# Tuning a minibinder against a JmjC domain

The target was the JmjC domain of JmjC domain-containing histone demethylation protein 1 from Emericella nidulans.

Target: VSQSKLGRLIRRPKIVRDLDLQDAVWPEELKAVGNFPKVQFYCLMSVADCYTDFHIDFGGSSVYYHILKGKKTFFFIPPKDKHLKKYEEWCNSPAQDYTFLGDQTKECYRVDLSEGDTMLIPSGWIHAVWTPENSLVIGGNFLTRLNYGMQIKIAKIEK

Starting binder: GVTVEIIGDPSEESEKVYKKLKELLKDLDKNDPDFEEKLIEKLIEAFEILAKSGSKAIFKITVN

Modelled complex:
Amino acid sequence: VSQSKLGRLIRRPKIVRDLDLQDAVWPEELKAVGNFPKVQFYCLMSVADCYTDFHIDFGGSSVYYHILKGKKTFFFIPPKDKHLKKYEEWCNSPAQDYTFLGDQTKECYRVDLSEGDTMLIPSGWIHAVWTPENSLVIGGNFLTRLNYGMQIKIAKIEK
Amino acid sequence: GVTVEIIGDPSEESEKVYKKLKELLKDLDKNDPDFEEKLIEKLIEAFEILAKSGSKAIFKITVN
Repeated sequence: VSQSKLGRLIRRPKIVRDLDLQDAVWPEELKAVGNFPKVQFYCLMSVADCYTDFHIDFGGSSVYYHILKGKKTFFFIPPKDKHLKKYEEWCNSPAQDYTFLGDQTKECYRVDLSEGDTMLIPSGWIHAVWTPENSLVIGGNFLTRLNYGMQIKIAKIEK
Repeated sequence: GVTVEIIGDPSEESEKVYKKLKELLKDLDKNDPDFEEKLIEKLIEAFEILAKSGSKAIFKITVN
């Protein structure tokens, strides 16, 4: 798959390959326990002005995003314990729908992506996404051994 | 297989787009030696369909 036309059009970030290789000291062990990373490719098509509110990807998975067309604006909150606590409270709040979580944390970073950009979102990073223009995005979610602790924290919040 | 999900906007326009995308993608076969090339062509066509529509939904296309 890495040598296919799709693979050539959509490059996985070097950090994703390096993390897989760093964890490769244990690829057989991951496979042997049946818990090895499962990368599922998908495409997201969004019209301008779409907004996805703050979330953490399911199961604390990491994800890469590659912008084939258009633009995306991300708002990121790092997964410090104090921010995860606020995120959990926000998720359970009746005021969630009219509250911008980024105003309630002292850290919230804006990242603007354009056509050709690739970004890695590590496990546990809280993010919201605004689509400034019609966009076509190729993504892939994955789990690594380096992120087991964060994945457990996120699983508890998702209960 | 290939699945299509609508995220948001339960409008008639979004439903029309969904039906068009399902029809466009239904014959893709992962075992086809040209699958990836055909998938890319279909995704670009799907994007143009969405861009010309009145839909406000996000469409997620997953290769299973």

All structures and binding changes were computed by a model that judged each mutant's interface; none was measured.

## 1. K60→R

The starting binder was the current lead. Its second strand carried K60, which lay against target Y42 and L44. K60→R was predicted to weaken binding greatly. No reliable pose emerged, leaving it unclear why keeping the positive charge was not enough.

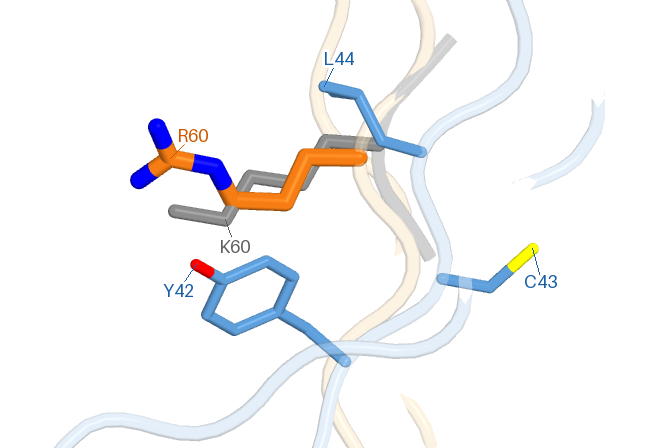
K60→R near target Y42, C43 and L44, with the old side chain gray, the new orange and the target blue. Here and below, any dashes link polar atoms that lie close in one sampled model; the text follows the consensus of the predictions, so the two can differ.

## 2. A51→N, A57→T, F59→Y

Binder A51, in helix 2, grazed target N134, and loop residue A57 grazed target M45, S46, V47 and C50. Strand residue F59 hydrogen-bonded to target M45, backbone to backbone. Predicted binding was much weaker. The mutant could not be placed confidently, and no single swap could be blamed.

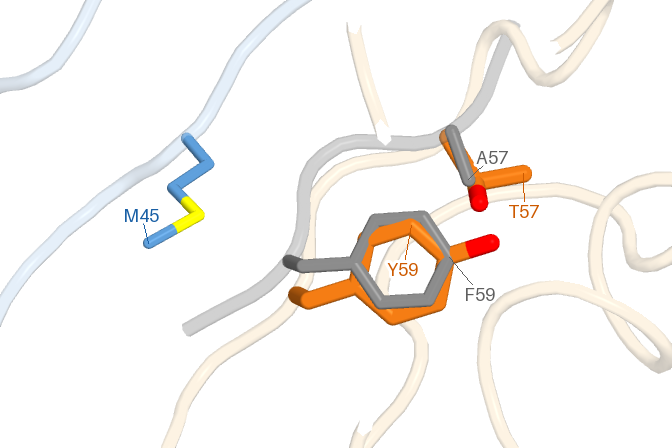
F59→Y and A57→T overlaid near target M45.

## 3. E36→T, I40→T, K60→V

Binder E36 and I40, in helix 2, had no lasting target contacts, whereas K60 touched target Y42 and L44. These swaps were expected to reduce affinity sharply. The pose was uncertain; losing lysine again may have mattered, as may disturbing the helix.

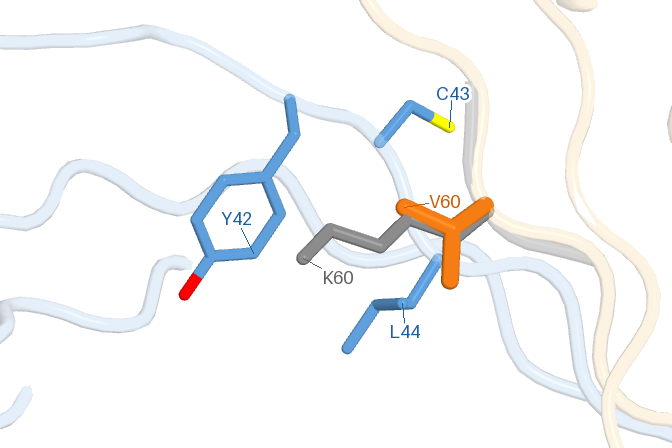
K60→V overlaid near target Y42, C43 and L44.

## 4. F47→E, L50→D, F59→E

In helix 2, binder F47 nestled against target M45, K69 and N134–L136, and L50 covered target M45–V47. F59 paired with the target's M45 backbone. The mutant was predicted to bind far more weakly. It lacked a convincing pose, plausibly because acids are costly to bury against nonpolar side chains.

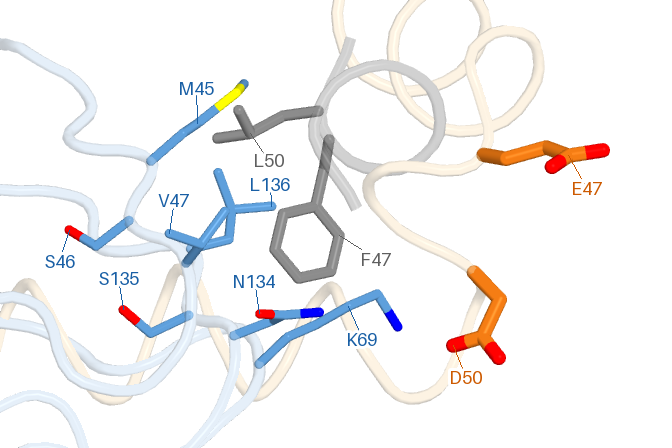
F47→E and L50→D overlaid near target M45–V47, K69 and N134–L136.

## 5. I58→Q

Binder I58, in strand 2, rested on target S46 and C50. I58→Q was expected to enhance affinity greatly, and the mutant became the current lead. Glutamine kept those contacts, hydrogen-bonded to S46 and reached target L44, which binder K60 released. Its amide probably suited the serine better than a purely hydrocarbon side chain had.

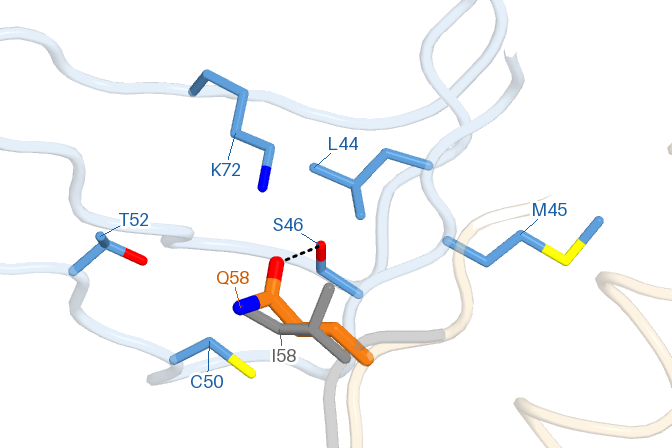
I58→Q near target L44, S46, C50 and T52.

## 6. A57→M

Binder A57 only brushed target M45 and V47. Predicted binding was essentially unchanged, and the swap was not kept. M57 formed a backbone hydrogen bond with target V47 and binder K56 met target D49, but Q58 left target C50, perhaps offsetting the gains.

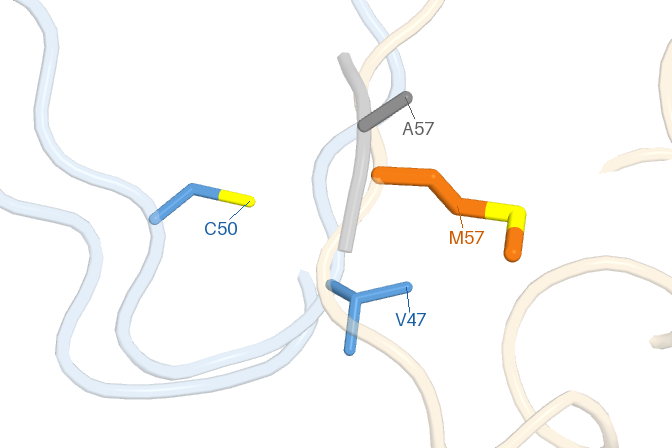
A57→M overlaid near target V47 and C50.

## 7. P10→V, L21→Y, Q58→I

Binder P10, in a loop, and L21, in helix 1, had no steady target partners. Q58 touched target L44, S46 and C50 and hydrogen-bonded to S46. Predicted binding was far weaker. The binder shifted pose, with Y21 on target L120 and I58 on target F76, M119, I121, P122 and W125. Losing glutamine may have contributed, although the starting binder had held the original site with isoleucine.

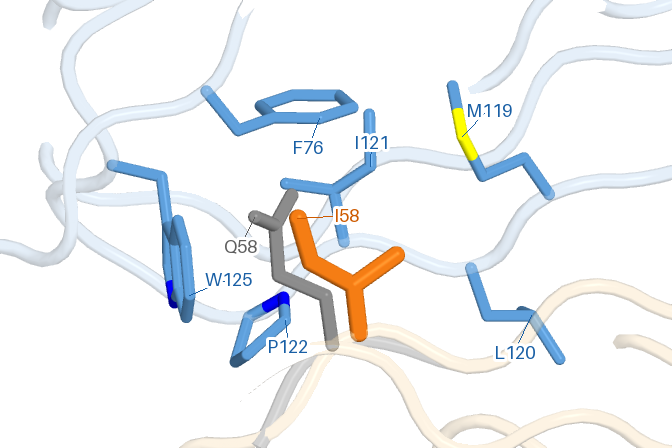
Q58→I overlaid near target F76, M119–P122 and W125.

## 8. I61→A

Binder I61, in strand 2, paired with the backbone of target C43 and leaned on target M45. The swap was expected to leave affinity about the same and was set aside. The backbone bond survived, while binder L21 and F59 replaced L43, A46 and I61 against target M45. Such repacking apparently made the large side chain dispensable.

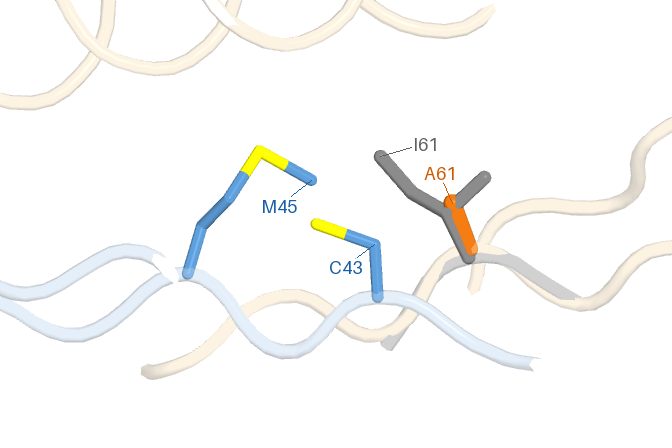
I61→A overlaid near target C43 and M45.

## 9. L43→A, F59→H, I61→D

Binder L43, in helix 2, touched target C43 and M45, whose backbones paired with binder I61 and F59, respectively. Together the swaps were predicted to weaken binding severely. No dependable pose remained. Shrinking leucine while adding polar groups may have dismantled the nonpolar cluster around target M45.

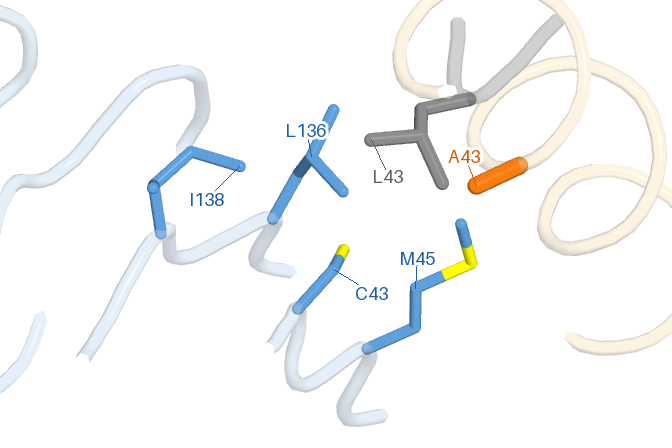
L43→A overlaid near target C43, M45, L136 and I138.

## 10. S55→F

Binder loop residue S55 skimmed target V47. A large drop in affinity was predicted. Phenylalanine also only skimmed V47, while binder L43 reached target L136 and A57 gained a backbone bond to V47. These contacts did not explain the drop.

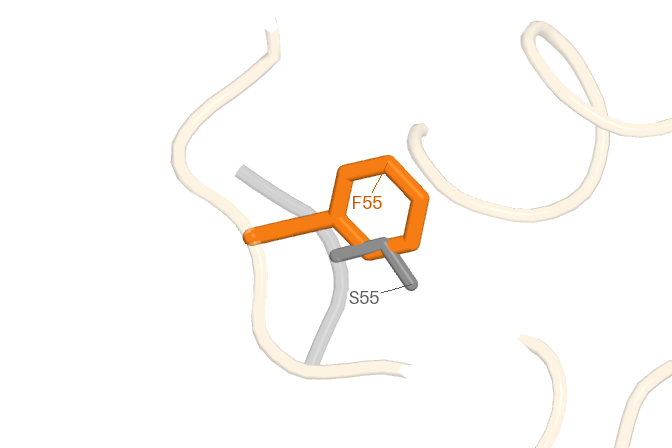
S55→F, with no target residue near enough to draw.

## 11. L43→N, A57→R, I61→L

Binder L43 lay on target C43 and M45, A57 grazed target M45 and V47, and I61 paired with C43 and touched M45. The mutant was predicted to bind much more weakly. Its placement was unreliable; polar asparagine in a nonpolar patch was one possible cause.

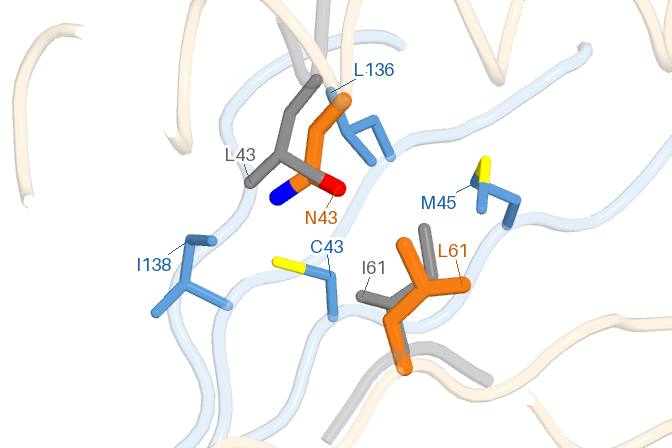
I61→L and L43→N near target C43, M45, L136 and I138.

## 12. Q58→I, I61→L, V63→I

Along strand 2, binder Q58 hydrogen-bonded to target S46, while I61 and V63 paired with the backbones of target C43 and F41. These swaps were expected to reduce affinity substantially. The backbone bonds persisted and I63 packed against F41, but L61 left target M45 and I58 retained only target C50. Given mutant 5, losing glutamine was the likeliest cause.

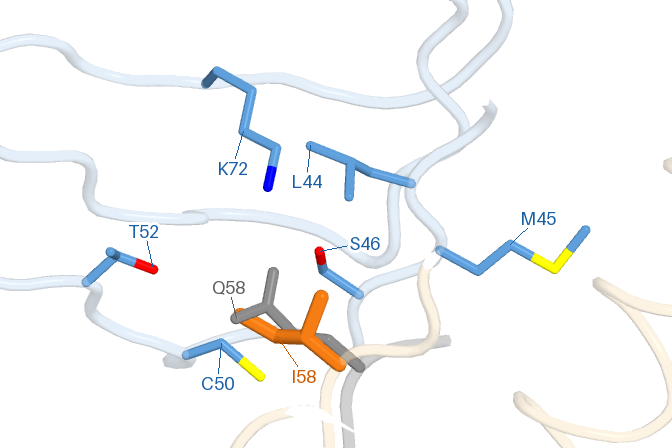
Q58→I near target L44, S46, C50 and T52.

## 13. I44→V, F47→Y, L50→Q

In helix 2, binder I44 brushed target L136, F47 touched target M45, K69 and N134–L136, and L50 covered target M45 and V47. Predicted binding was weaker. Q50 hydrogen-bonded to the M45 backbone, but binder Y47, L43 and I61 all lost contact with that methionine. The new bond probably did not repay the lost packing.

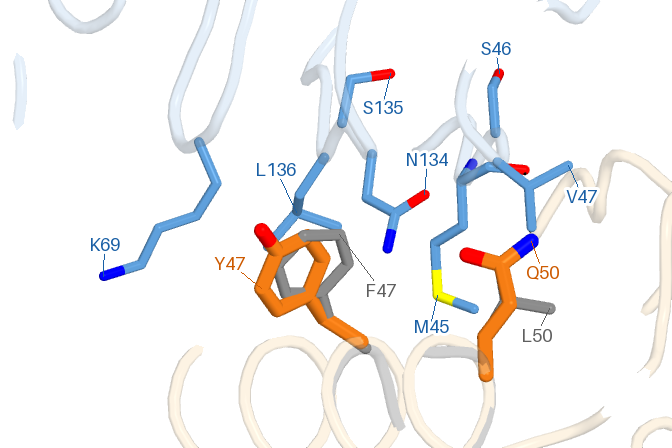
F47→Y and L50→Q overlaid near target M45–V47, K69 and N134–L136.

## 14. I44→Y, F59→I, V63→P

Binder I44 scarcely reached target L136, while F59 and V63 paired with the backbones of target M45 and F41. The swaps were predicted to strengthen binding, and all entered the current lead. Y44 lay against target K69 and L136, and I59 kept its backbone bond. P63, lacking an amide hydrogen, packed against F41 instead of bonding to it, and binder I61 left target M45. Tyrosine's reach may have helped, though it was not tested alone.

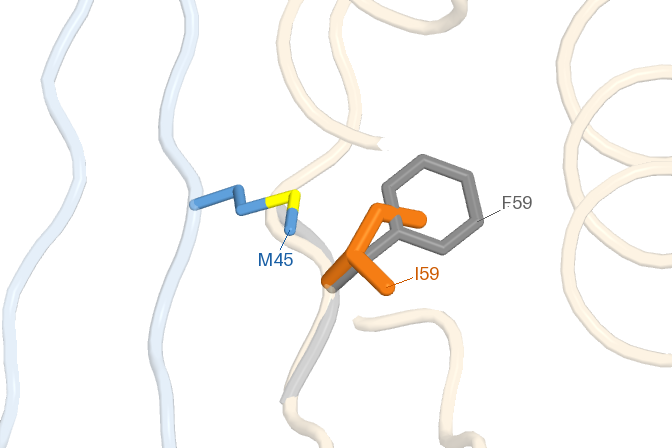
F59→I near target M45.

## 15. L50→M, A57→N, Q58→W

Binder L50 covered target M45 and V47, A57 grazed that stretch, and Q58 now hydrogen-bonded to target S46 and T52. The mutant was predicted to bind far more weakly. M50 kept leucine's contacts and N57 only grazed M45. W58 touched target L44 and S46 without hydrogen bonding, while binder L39 and P63 left target F41. Bulk seemed a poor substitute for glutamine's amide.

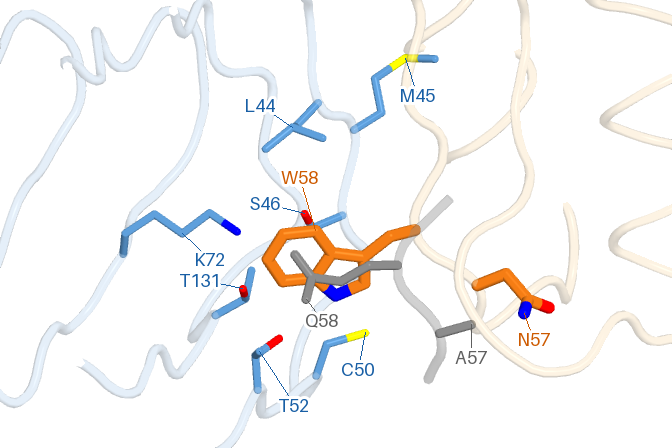
Q58→W and A57→N near target L44–S46, C50 and T52.

## 16. L25→F, L43→Y, A57→M

Binder L25, in helix 1, had no lasting target contact, L43 touched target C43 and M45, and A57 brushed target M45–V47 and C50. The combination was expected to enhance affinity and became the current lead. F25 still had no steady partner, Y43 spanned target C43 and I138, and M57 paired with the target's V47 backbone. Binder K56 gained a hydrogen bond to the backbone of target D49. Since A57→M alone had been neutral earlier, the gain probably involved another swap or their combination.

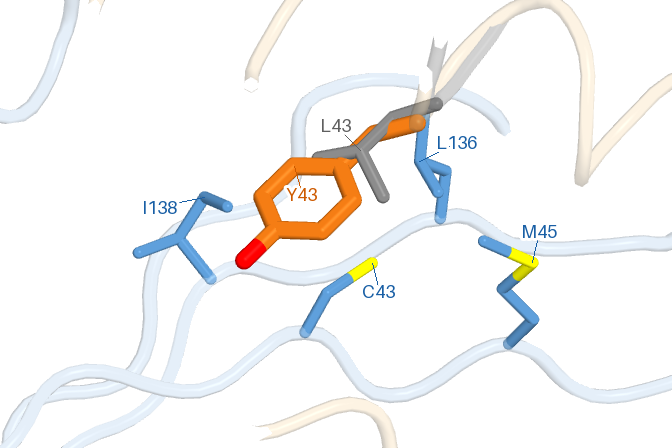
L43→Y overlaid near target C43, M45, L136 and I138.

## 17. Y43→M

Binder Y43 rested on target C43 and I138. Predicted binding became much weaker. Methionine kept both contacts and added target M45, but binder K56 lost its bond to the target's D49 backbone. The rigid ring may have seated the binder better than a flexible chain, despite touching fewer residues.

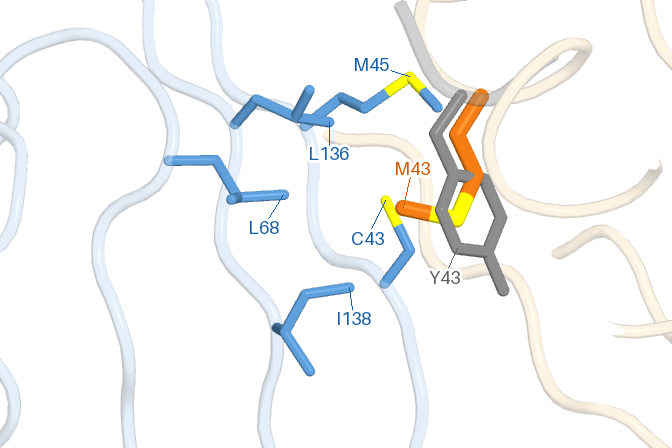
Y43→M near target C43, M45, L136 and I138.

## 18. L39→M, Y44→W, L50→R

In helix 2, binder L39 had no steady target contact, Y44 met target K69 and L136, and L50 covered target M45–V47. The swaps were expected to reduce affinity steeply. No trustworthy pose was found. Arginine's charge beside nonpolar residues, or tryptophan's bulk, could have been responsible.

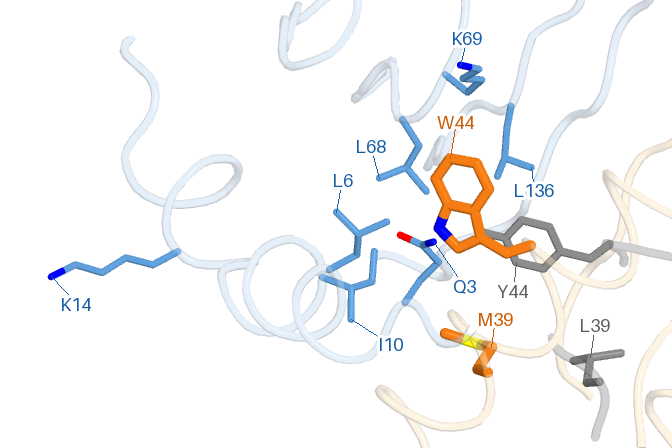
Y44→W and L39→M near target residues including L68, K69 and L136.

## 19. F47→D, K56→M, I59→S

Binder F47 sat against target M45, K69 and N134–L136, K56 formed a salt bridge with target D49, and I59 paired with the M45 backbone. Predicted binding was far weaker. The pose was unresolved, perhaps because an aromatic anchor, a charge pair and a strand-favoring residue vanished together.

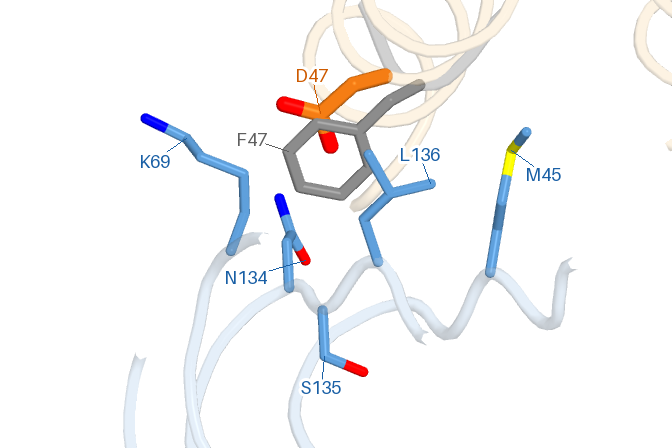
F47→D overlaid near target M45, K69 and N134–L136.

## What the predictions favored

Mutant 16 was the best overall and was predicted to bind far more tightly than the starting binder. It carried L25→F, L43→Y, I44→Y, A57→M, I58→Q, F59→I and V63→P.

Final binder: GVTVEIIGDPSEESEKVYKKLKELFKDLDKNDPDFEEKLIEKYYEAFEILAKSGSKMQIKITPN

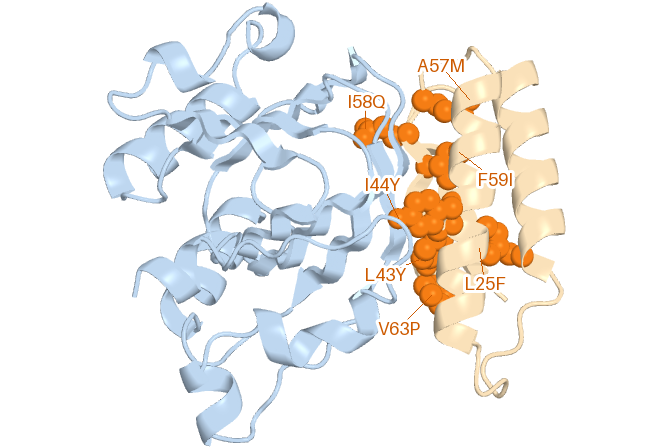
The final complex, with the target pale blue, the binder pale orange and changed side chains as orange spheres.

The predictions favored a binder that paired with the target's exposed strand, joining the backbones of binder 57, 59 and 61 to target V47, M45 and C43. Side-chain bulk at 61 appeared optional. Glutamine at 58, hydrogen-bonding to target S46 and T52, had the clearest support. Binder K56 complemented target D49, and K60 lay against target Y42.

On helix 2, the predictions favored aromatic and nonpolar surfaces: Y43 against target C43 and I138, Y44 against target K69 and L136, and F47 and L50 around target M45. Only Y43 was supported by a single swap.

Single swaps argued against arginine at binder 60, phenylalanine at 55, methionine at 43 and isoleucine at 58. Combined swaps, less conclusively, argued against charged or strongly polar side chains at 43, 47, 50, 59 and 61.